# Fitting a nanobody to a Vibrio chalcone isomerase domain-containing protein

A tryptophan on a helix is the most distinctive residue of this site on a chalcone isomerase domain-containing protein from Vibrio. Glutamates and leucines follow it along the helix, and a phenylalanine-bearing loop and neighbouring strands complete the surface.

Target sequence: MKSLLLALTLFSMTVCFSQAAELHLSNSVVMDLTLPKEASHSSNLLILKFDDWHFSHEVIDPKTFFRPVDLTDIQHHFLKSVFYPNLRDNFPSWLRELANELAVSFGLPKSQVIDGKFDNFELIGSYDSISKQGYLFIFEEHQIHHISYFGEKEHYLNMTKTIKEK

Starting nanobody: QVQLQESGGGLVQPGGSLRLSCAASGSNGRLLAMGWYRQTPGNQRELVATIYGSGKTLYADSLKGRFTISRENAENTVYLQMNSLKPEDTAIYYCKYLYLGPRNGLEDYWGQGTQVTVSS

Computed backbone of the complex, before any changes:
Amino acid sequence: MKSLLLALTLFSMTVCFSQAAELHLSNSVVMDLTLPKEASHSSNLLILKFDDWHFSHEVIDPKTFFRPVDLTDIQHHFLKSVFYPNLRDNFPSWLRELANELAVSFGLPKSQVIDGKFDNFELIGSYDSISKQGYLFIFEEHQIHHISYFGEKEHYLNMTKTIKEK
Amino acid sequence: QVQLQESGGGLVQPGGSLRLSCAASGSNGRLLAMGWYRQTPGNQRELVATIYGSGKTLYADSLKGRFTISRENAENTVYLQMNSLKPEDTAIYYCKYLYLGPRNGLEDYWGQGTQVTVSS
Repeated sequence: MKSLLLALTLFSMTVCFSQAAELHLSNSVVMDLTLPKEASHSSNLLILKFDDWHFSHEVIDPKTFFRPVDLTDIQHHFLKSVFYPNLRDNFPSWLRELANELAVSFGLPKSQVIDGKFDNFELIGSYDSISKQGYLFIFEEHQIHHISYFGEKEHYLNMTKTIKEK
Repeated sequence: QVQLQESGGGLVQPGGSLRLSCAASGSNGRLLAMGWYRQTPGNQRELVATIYGSGKTLYADSLKGRFTISRENAENTVYLQMNSLKPEDTAIYYCKYLYLGPRNGLEDYWGQGTQVTVSS
């Protein structure tokens, strides 16, 4: 009787270590996460740290995110073109070459493109196993979220699956 | 954290040649492109040439055929070979390195500039 009660007490304490959080990126976009070990933010940038992986989130400012390049009015098309080369056909050569260099930096074409479509947004990303970095963009009609990830591929893939529509 | 050292400028007669060099020390993320810009008196900086990590090059249309951009095998040094120089090429020449930073934004670094003067 004492050993059974002790076992139940230890089991319940172990179960209480895992908790969940809901991160609202916008009116449409939610991430269902475990509680991070650390959270910090500065201006528009949020950083969430876990045991052996972390990510940052920001909403892209098309004038400054790719400075000196101003992406005003073209940011959806340009950023998708980094993952899908057929979208570069009508670019001036300097922009086409920049899109290609960014794609290489994101591990493409060697890495697989990861994408998902929802009613009010689309996500597109990739993971580079050499640098252990992941890249993810969430496309809403009027804004783009950028998530930069560092860690092992398994956690990147699990993180992308936490993204849901409200 | 990236520092750029330019050299090779100077005074040259019309029709002459110069070779500019730019070396980078330090790093900040992934190097995407290296290039040369110039600034003439009373004007904004303008592109001269860019070389990308892939080895692809881009030149300003007005300079095509006279200037050649290249890089050292170690990839931390970029050169500009300037041939058939004209008085209108007189400018301060700046190297620029373009990096993909940790947040996957672009970050540019500029040299201090080197004067090129073309006059008889």

All structures and outcomes here were computed rather than measured, and reflect a model's assessment of the interface. Residues are numbered sequentially along each chain, not by an antibody scheme.

At the start, the binder's CDR1 and CDR2 loops lay against the target helix, while CDR3 also reached the loop and strands. Each candidate was made from the working design, the best so far, and compared with it.

## 1. Leu98Ile

Binder Leu98, in CDR3, only grazed target Pro68 and the target's own Leu98. With isoleucine there, the candidate ranked worse. The new residue packed against target Pro68, but nearby contacts shifted, and binder Leu100 lost its packing with target Leu102. Branching closer to the backbone may have disturbed CDR3.

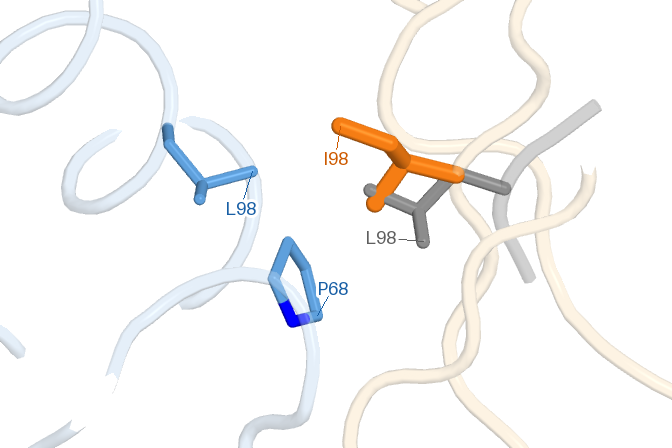
Leu98Ile beside target Pro68 and Leu98, with the old side chain gray, the new one orange and target residues blue. These views use one predicted model apiece and draw its polar contacts as dashes; the text counts only contacts that most of the models share.

## 2. Leu58Met and Asp108Arg

Binder Leu58, in CDR2, rested on target Trp94, while binder Asp108, in CDR3, lay at the fringe of target Arg67 and Pro68. Computed binding dropped sharply, and the model could not place the nanobody reliably. Repulsion between the new arginine and target Arg67 was plausible, but neither mutation was tested alone.

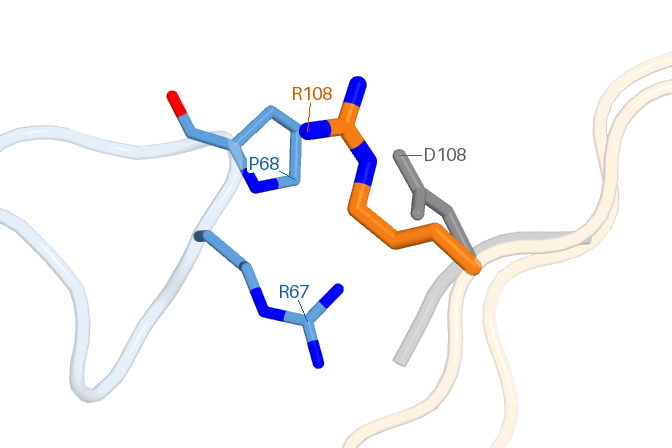
Asp108Arg laid onto the earlier design's pose, near target Arg67 and Pro68.

## 3. Leu106Gln

In CDR3, binder Leu106 made a backbone-to-backbone hydrogen bond with target Phe65 and nestled against target Phe66 and Leu98. Glutamine was predicted to be severely damaging. No dependable complex emerged, probably because a polar amide was costly to bury in this hydrophobic patch.

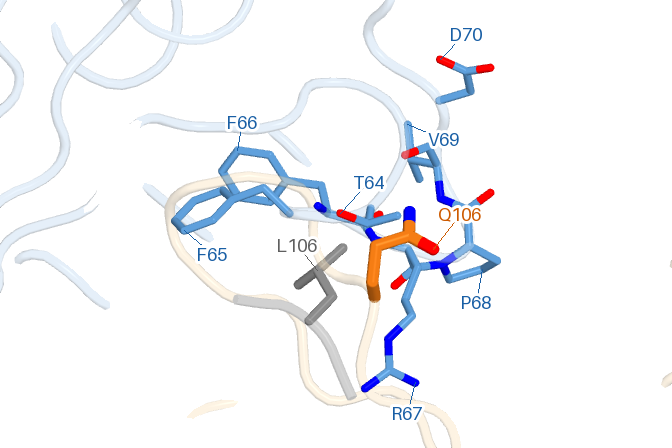
Leu106Gln superimposed on the earlier design's pose, along the target stretch from Thr64 to Asp70.

## 4. Gly53Met

Binder Gly53, in CDR2, hydrogen-bonded through its backbone to target Glu101. The methionine candidate ranked far worse and had no trustworthy binding position. Glycine permits backbone angles that other residues resist, so the mutation may have distorted the loop.

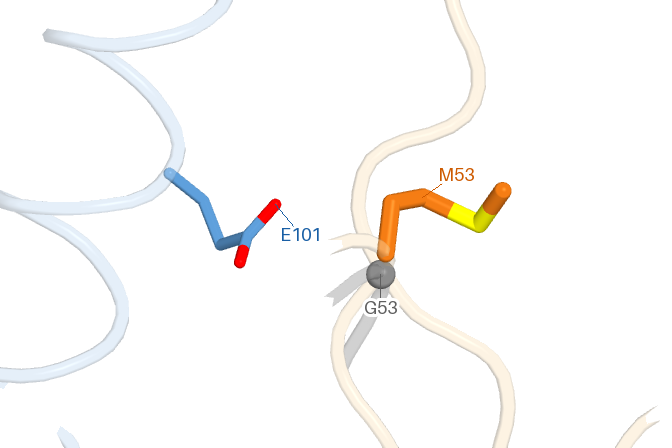
Gly53Met next to target Glu101.

## 5. Tyr52Phe and Leu58Asp

Binder Tyr52, in CDR2, hydrogen-bonded to the backbone of target Trp94 and leaned on target Glu97 and Glu101. Binder Leu58 touched the same tryptophan. This pair was predicted to bind better and entered the working design.

Phe52 now lay across target Trp94, Glu97, Leu98 and Glu101. Asp58 kept the tryptophan contact and added a hydrogen bond to target Ser93, while binder Thr50 gained packing and a hydrogen bond with target Trp94. A closer fit around the indole ring apparently outweighed losses elsewhere, including the salt bridge from binder Arg103 to target Glu58. Neither mutation could be credited separately.

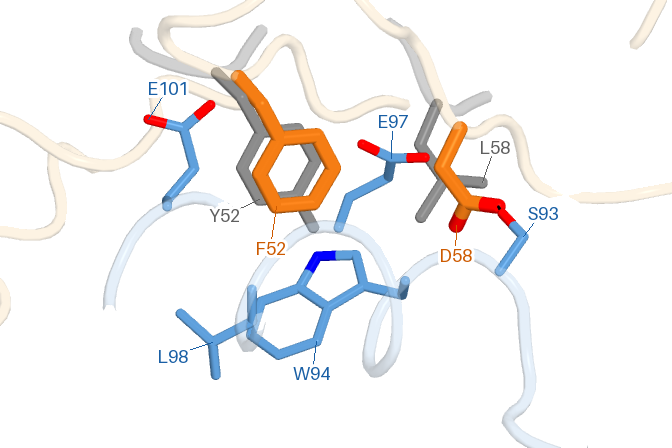
Tyr52Phe and Leu58Asp with target Ser93, Trp94, Glu97, Leu98 and Glu101.

## 6. Leu32Met and Asn104Thr

Binder Leu32, in CDR1, sat against target Glu101. Binder Asn104, in CDR3, packed against target Tyr135 and His146 and hydrogen-bonded to target His146 and Ser148. By the model, the double mutant was much less likely to bind, and its placement was uncertain. The shorter threonine may have failed to reach the strands, although this candidate alone could not assign blame.

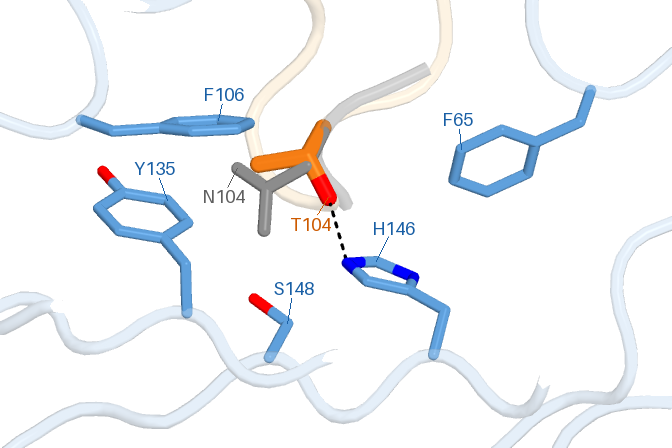
Asn104Thr among target Phe65, Phe106, Tyr135, His146 and Ser148.

## 7. Leu32Met

Here only binder Leu32, the neighbour of target Glu101, was replaced. Computed binding was essentially unchanged, and the working design kept leucine. Methionine, similarly hydrophobic but more flexible, retained the glutamate contact and reached target Leu102. Its tolerance implicated Asn104Thr, alone or in combination, in the previous loss.

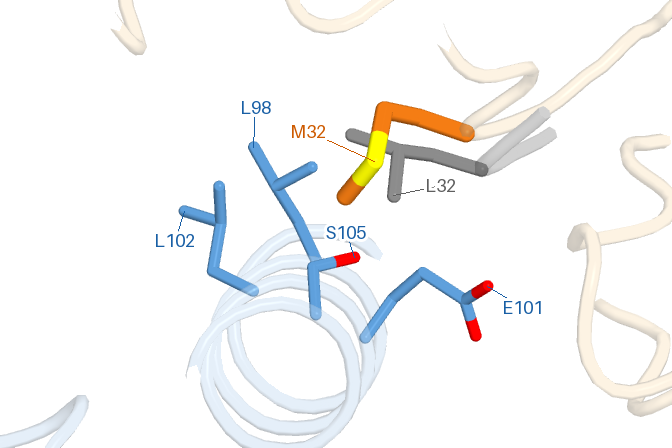
Leu32Met facing target Leu98, Glu101, Leu102 and Ser105.

## 8. Phe52Tyr and Gly53Ala

Binder Phe52 covered target Trp94, Glu97, Leu98 and Glu101, and the backbone of binder Gly53 bonded to that last glutamate. With both replaced, computed binding went down.

Tyrosine recovered its hydrogen bond to the target Trp94 backbone, but binder Thr50 and Leu98 lost their contacts with that tryptophan. Alanine scarcely reached target Glu101, and the backbone bond there disappeared. Either mutation could have caused the decline.

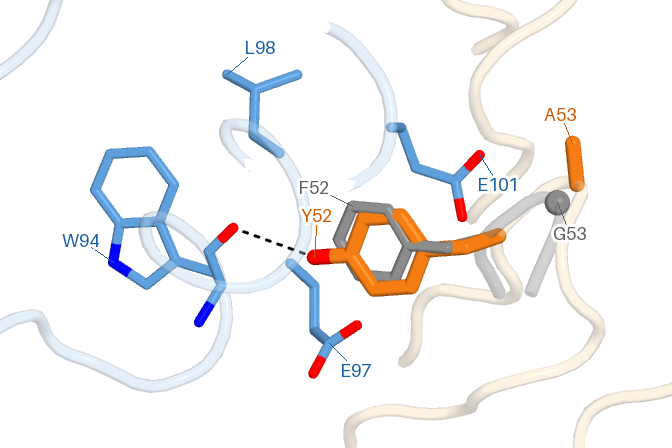
Phe52Tyr and Gly53Ala against target Trp94, Glu97, Leu98 and Glu101.

## 9. Gly105Asn

Binder Gly105, in CDR3, had only faint contact with target Phe65 and Phe66. The asparagine candidate ranked better and became the working design. Its side chain settled against target Phe65, and binder Arg103 regained its salt bridge to target Glu58, though binder Asn104 lost its bond to target Ser148. Asparagine probably filled space that glycine had left empty.

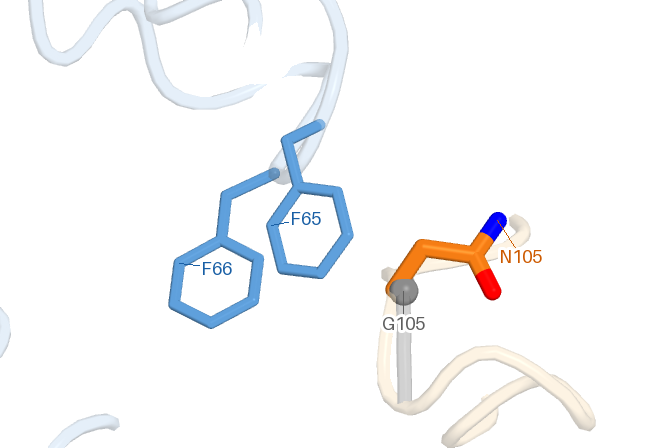
Gly105Asn beside target Phe65 and Phe66.

## 10. Leu32Tyr

An aromatic side chain replaced binder Leu32 where it met target Glu101. The result was predicted to bind far worse, with no convincing docked arrangement. Since methionine had been tolerated, the broad, rigid ring was likely too bulky beside the helix.

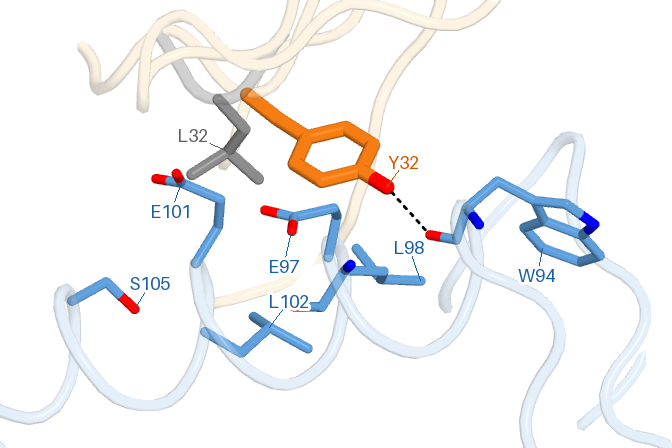
Leu32Tyr alongside target Trp94, Glu97, Leu98, Glu101, Leu102 and Ser105.

## 11. Gly53Arg and Asn104His

Binder Gly53 still made its backbone bond to target Glu101. Binder Asn104 touched target Phe106, Tyr135 and His146, hydrogen-bonding to the histidine. Together, the mutations were predicted to be damaging.

Arg53 traded the backbone bond for a salt bridge with target Glu101 and a hydrogen bond to target Ser105. His104 kept asparagine's contacts and added hydrogen bonds to target Gln133 and Ser148. These richer contacts did not explain the decline; loop strain or the cost of burying polar groups may have contributed.

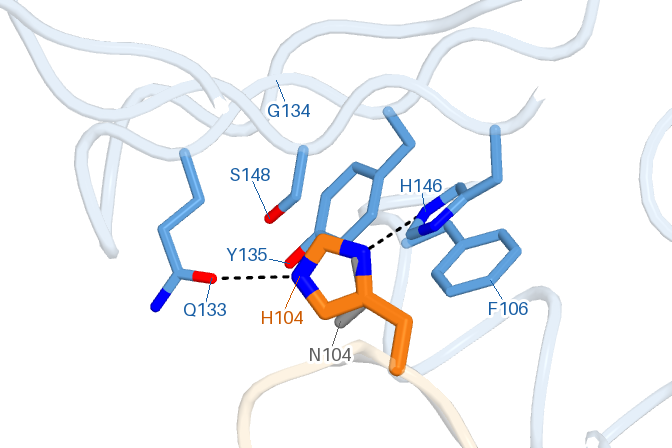
Asn104His with target Phe106, Gln133, Tyr135, His146 and Ser148.

## 12. Leu100His

Binder Leu100, in CDR3, lightly brushed target Leu102, Ser105 and Phe106. Histidine sent computed binding steeply down. Yet it packed against those residues and target Tyr135, and hydrogen-bonded to target Ser105. The contacts offered no explanation, though a rigid polar ring might have been poorly suited to these largely hydrophobic surroundings.

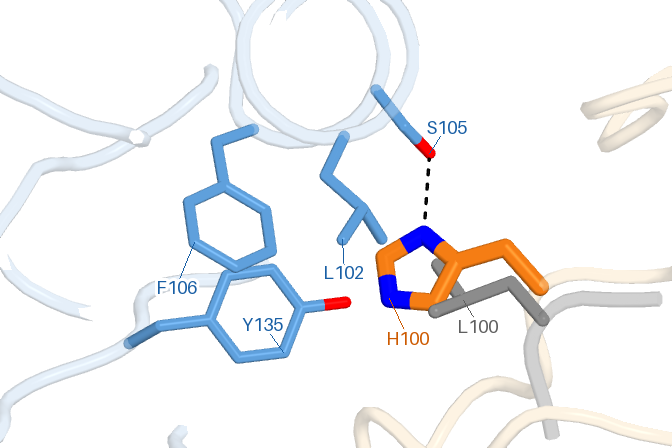
Leu100His among target Leu102, Ser105, Phe106 and Tyr135.

## 13. Leu32Asn

Binder Leu32, still resting on target Glu101, was exchanged for a small amide. This candidate ranked far worse. Asparagine hardly touched the glutamate, and binder Phe52 lost its packing with target Trp94, despite new contacts elsewhere. Taken with methionine and tyrosine, this suggested a preference for a medium-sized, nonaromatic hydrophobic residue.

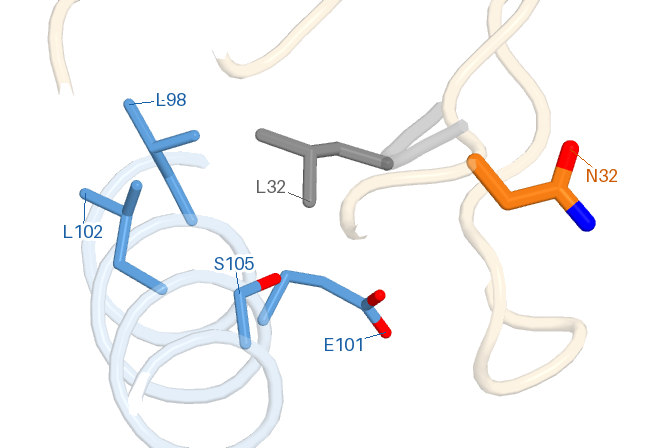
Leu32Asn near target Leu98, Glu101, Leu102 and Ser105.

## 14. Leu100Lys and Leu106Phe

Binder Leu100 skimmed target Leu102, Ser105 and Phe106, while binder Leu106 bonded to the target Phe65 backbone and touched target Phe66 and Leu98. The pair was predicted to be tolerated, ranking about level, and was not carried forward.

Lys100 lay against target Leu102 and Ser105. The new phenylalanine preserved the backbone bond and contacted target Phe66, Val69 and Leu102. Unlike histidine, flexible lysine may have kept its polar tip in water, although the two mutations could also have offset each other.

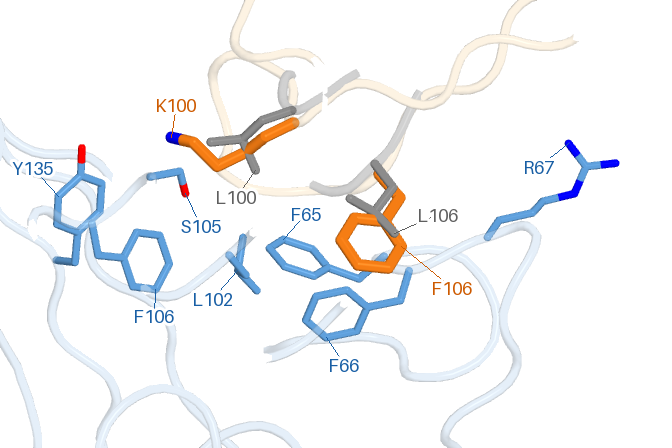
Leu106Phe and Leu100Lys with target Phe65, Phe66, Arg67, Leu102, Ser105, Phe106 and Tyr135.

## 15. Phe52Leu and Lys56Pro

In CDR2, binder Phe52 pressed against target Trp94, Glu97 and Glu101, and binder Lys56 also met target Glu97. The model judged this candidate far less likely to bind and found no reliable placement. Loss of the flat aromatic face, proline's restriction of the backbone, or both could have been responsible.

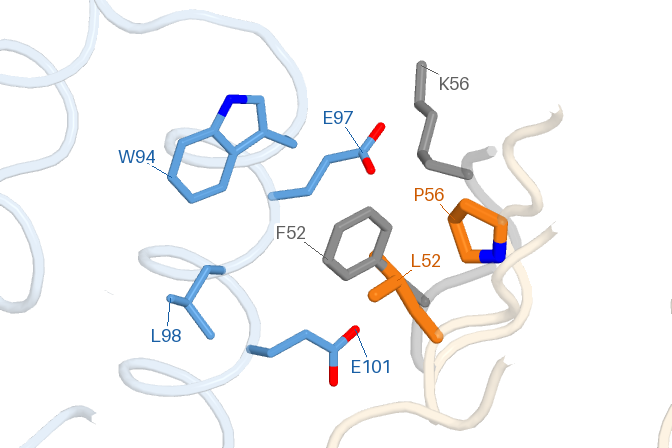
Phe52Leu and Lys56Pro beside target Trp94, Glu97, Leu98 and Glu101.

## 16. Leu106Ile

Binder Leu106, bonded to the target Phe65 backbone and tucked against target Phe66 and Leu98, was swapped for its isomer. Computed binding went up, and the mutation was kept.

Isoleucine preserved those contacts and added target Arg67 and Leu102. Elsewhere, binder Phe52 regained target Leu98, binder Leu98 met target Pro68, and binder Asn104 recovered its bond to target Ser148. The different branching seemingly fitted better between the target's loop and helix.

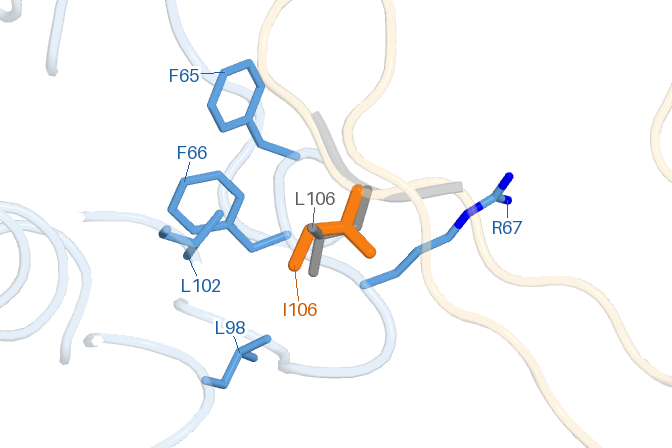
Leu106Ile among target Phe65, Phe66, Arg67, Leu98 and Leu102.

## The final design and what the target wants

Candidate 16 was the best overall, carrying Tyr52Phe, Leu58Asp, Gly105Asn and Leu106Ile. It ranked far better than the starting nanobody, and its interface was predicted with confidence.

Final nanobody: QVQLQESGGGLVQPGGSLRLSCAASGSNGRLLAMGWYRQTPGNQRELVATIFGSGKTDYADSLKGRFTISRENAENTVYLQMNSLKPEDTAIYYCKYLYLGPRNNIEDYWGQGTQVTVSS

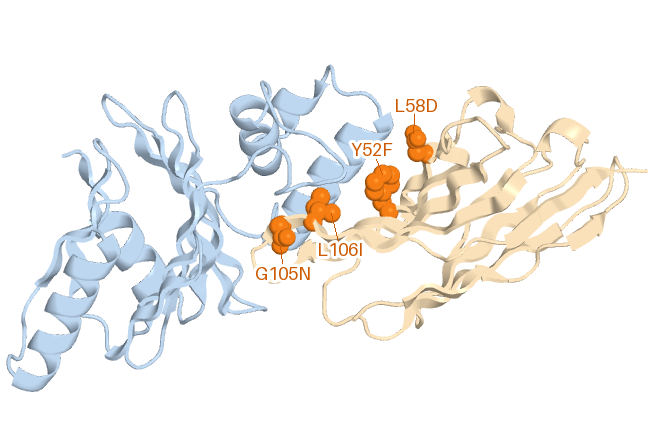
The whole final complex, with the target pale blue, the binder pale orange and side chains that differ from the start as orange spheres.

Along the helix, the predictions favored binder Phe52 and Asp58 as a pair, joining Thr50 around target Trp94. They also favored keeping binder Gly53, which with its neighbour Ser54 hydrogen-bonded to target Glu101, and leucine or methionine at binder position 32.

In CDR3, they favored a hydrophobic residue at binder position 106, best of all isoleucine, with its backbone bonded to target Phe65. Asparagine suited both binder position 105, against that phenylalanine, and position 104, reaching target His146 and Ser148. In the final model, binder Arg103 and Asp108 supplied charges opposite to target Glu58 and Arg67.

The predictions argued against giving the binder glutamine at 106, histidine at 100, isoleucine at 98, or tyrosine or asparagine at 32, and every candidate that replaced Gly53 ranked worse. Overall, they favored well-shaped packing and preserved backbone bonds to target Glu101 and Phe65 over simply adding contacts.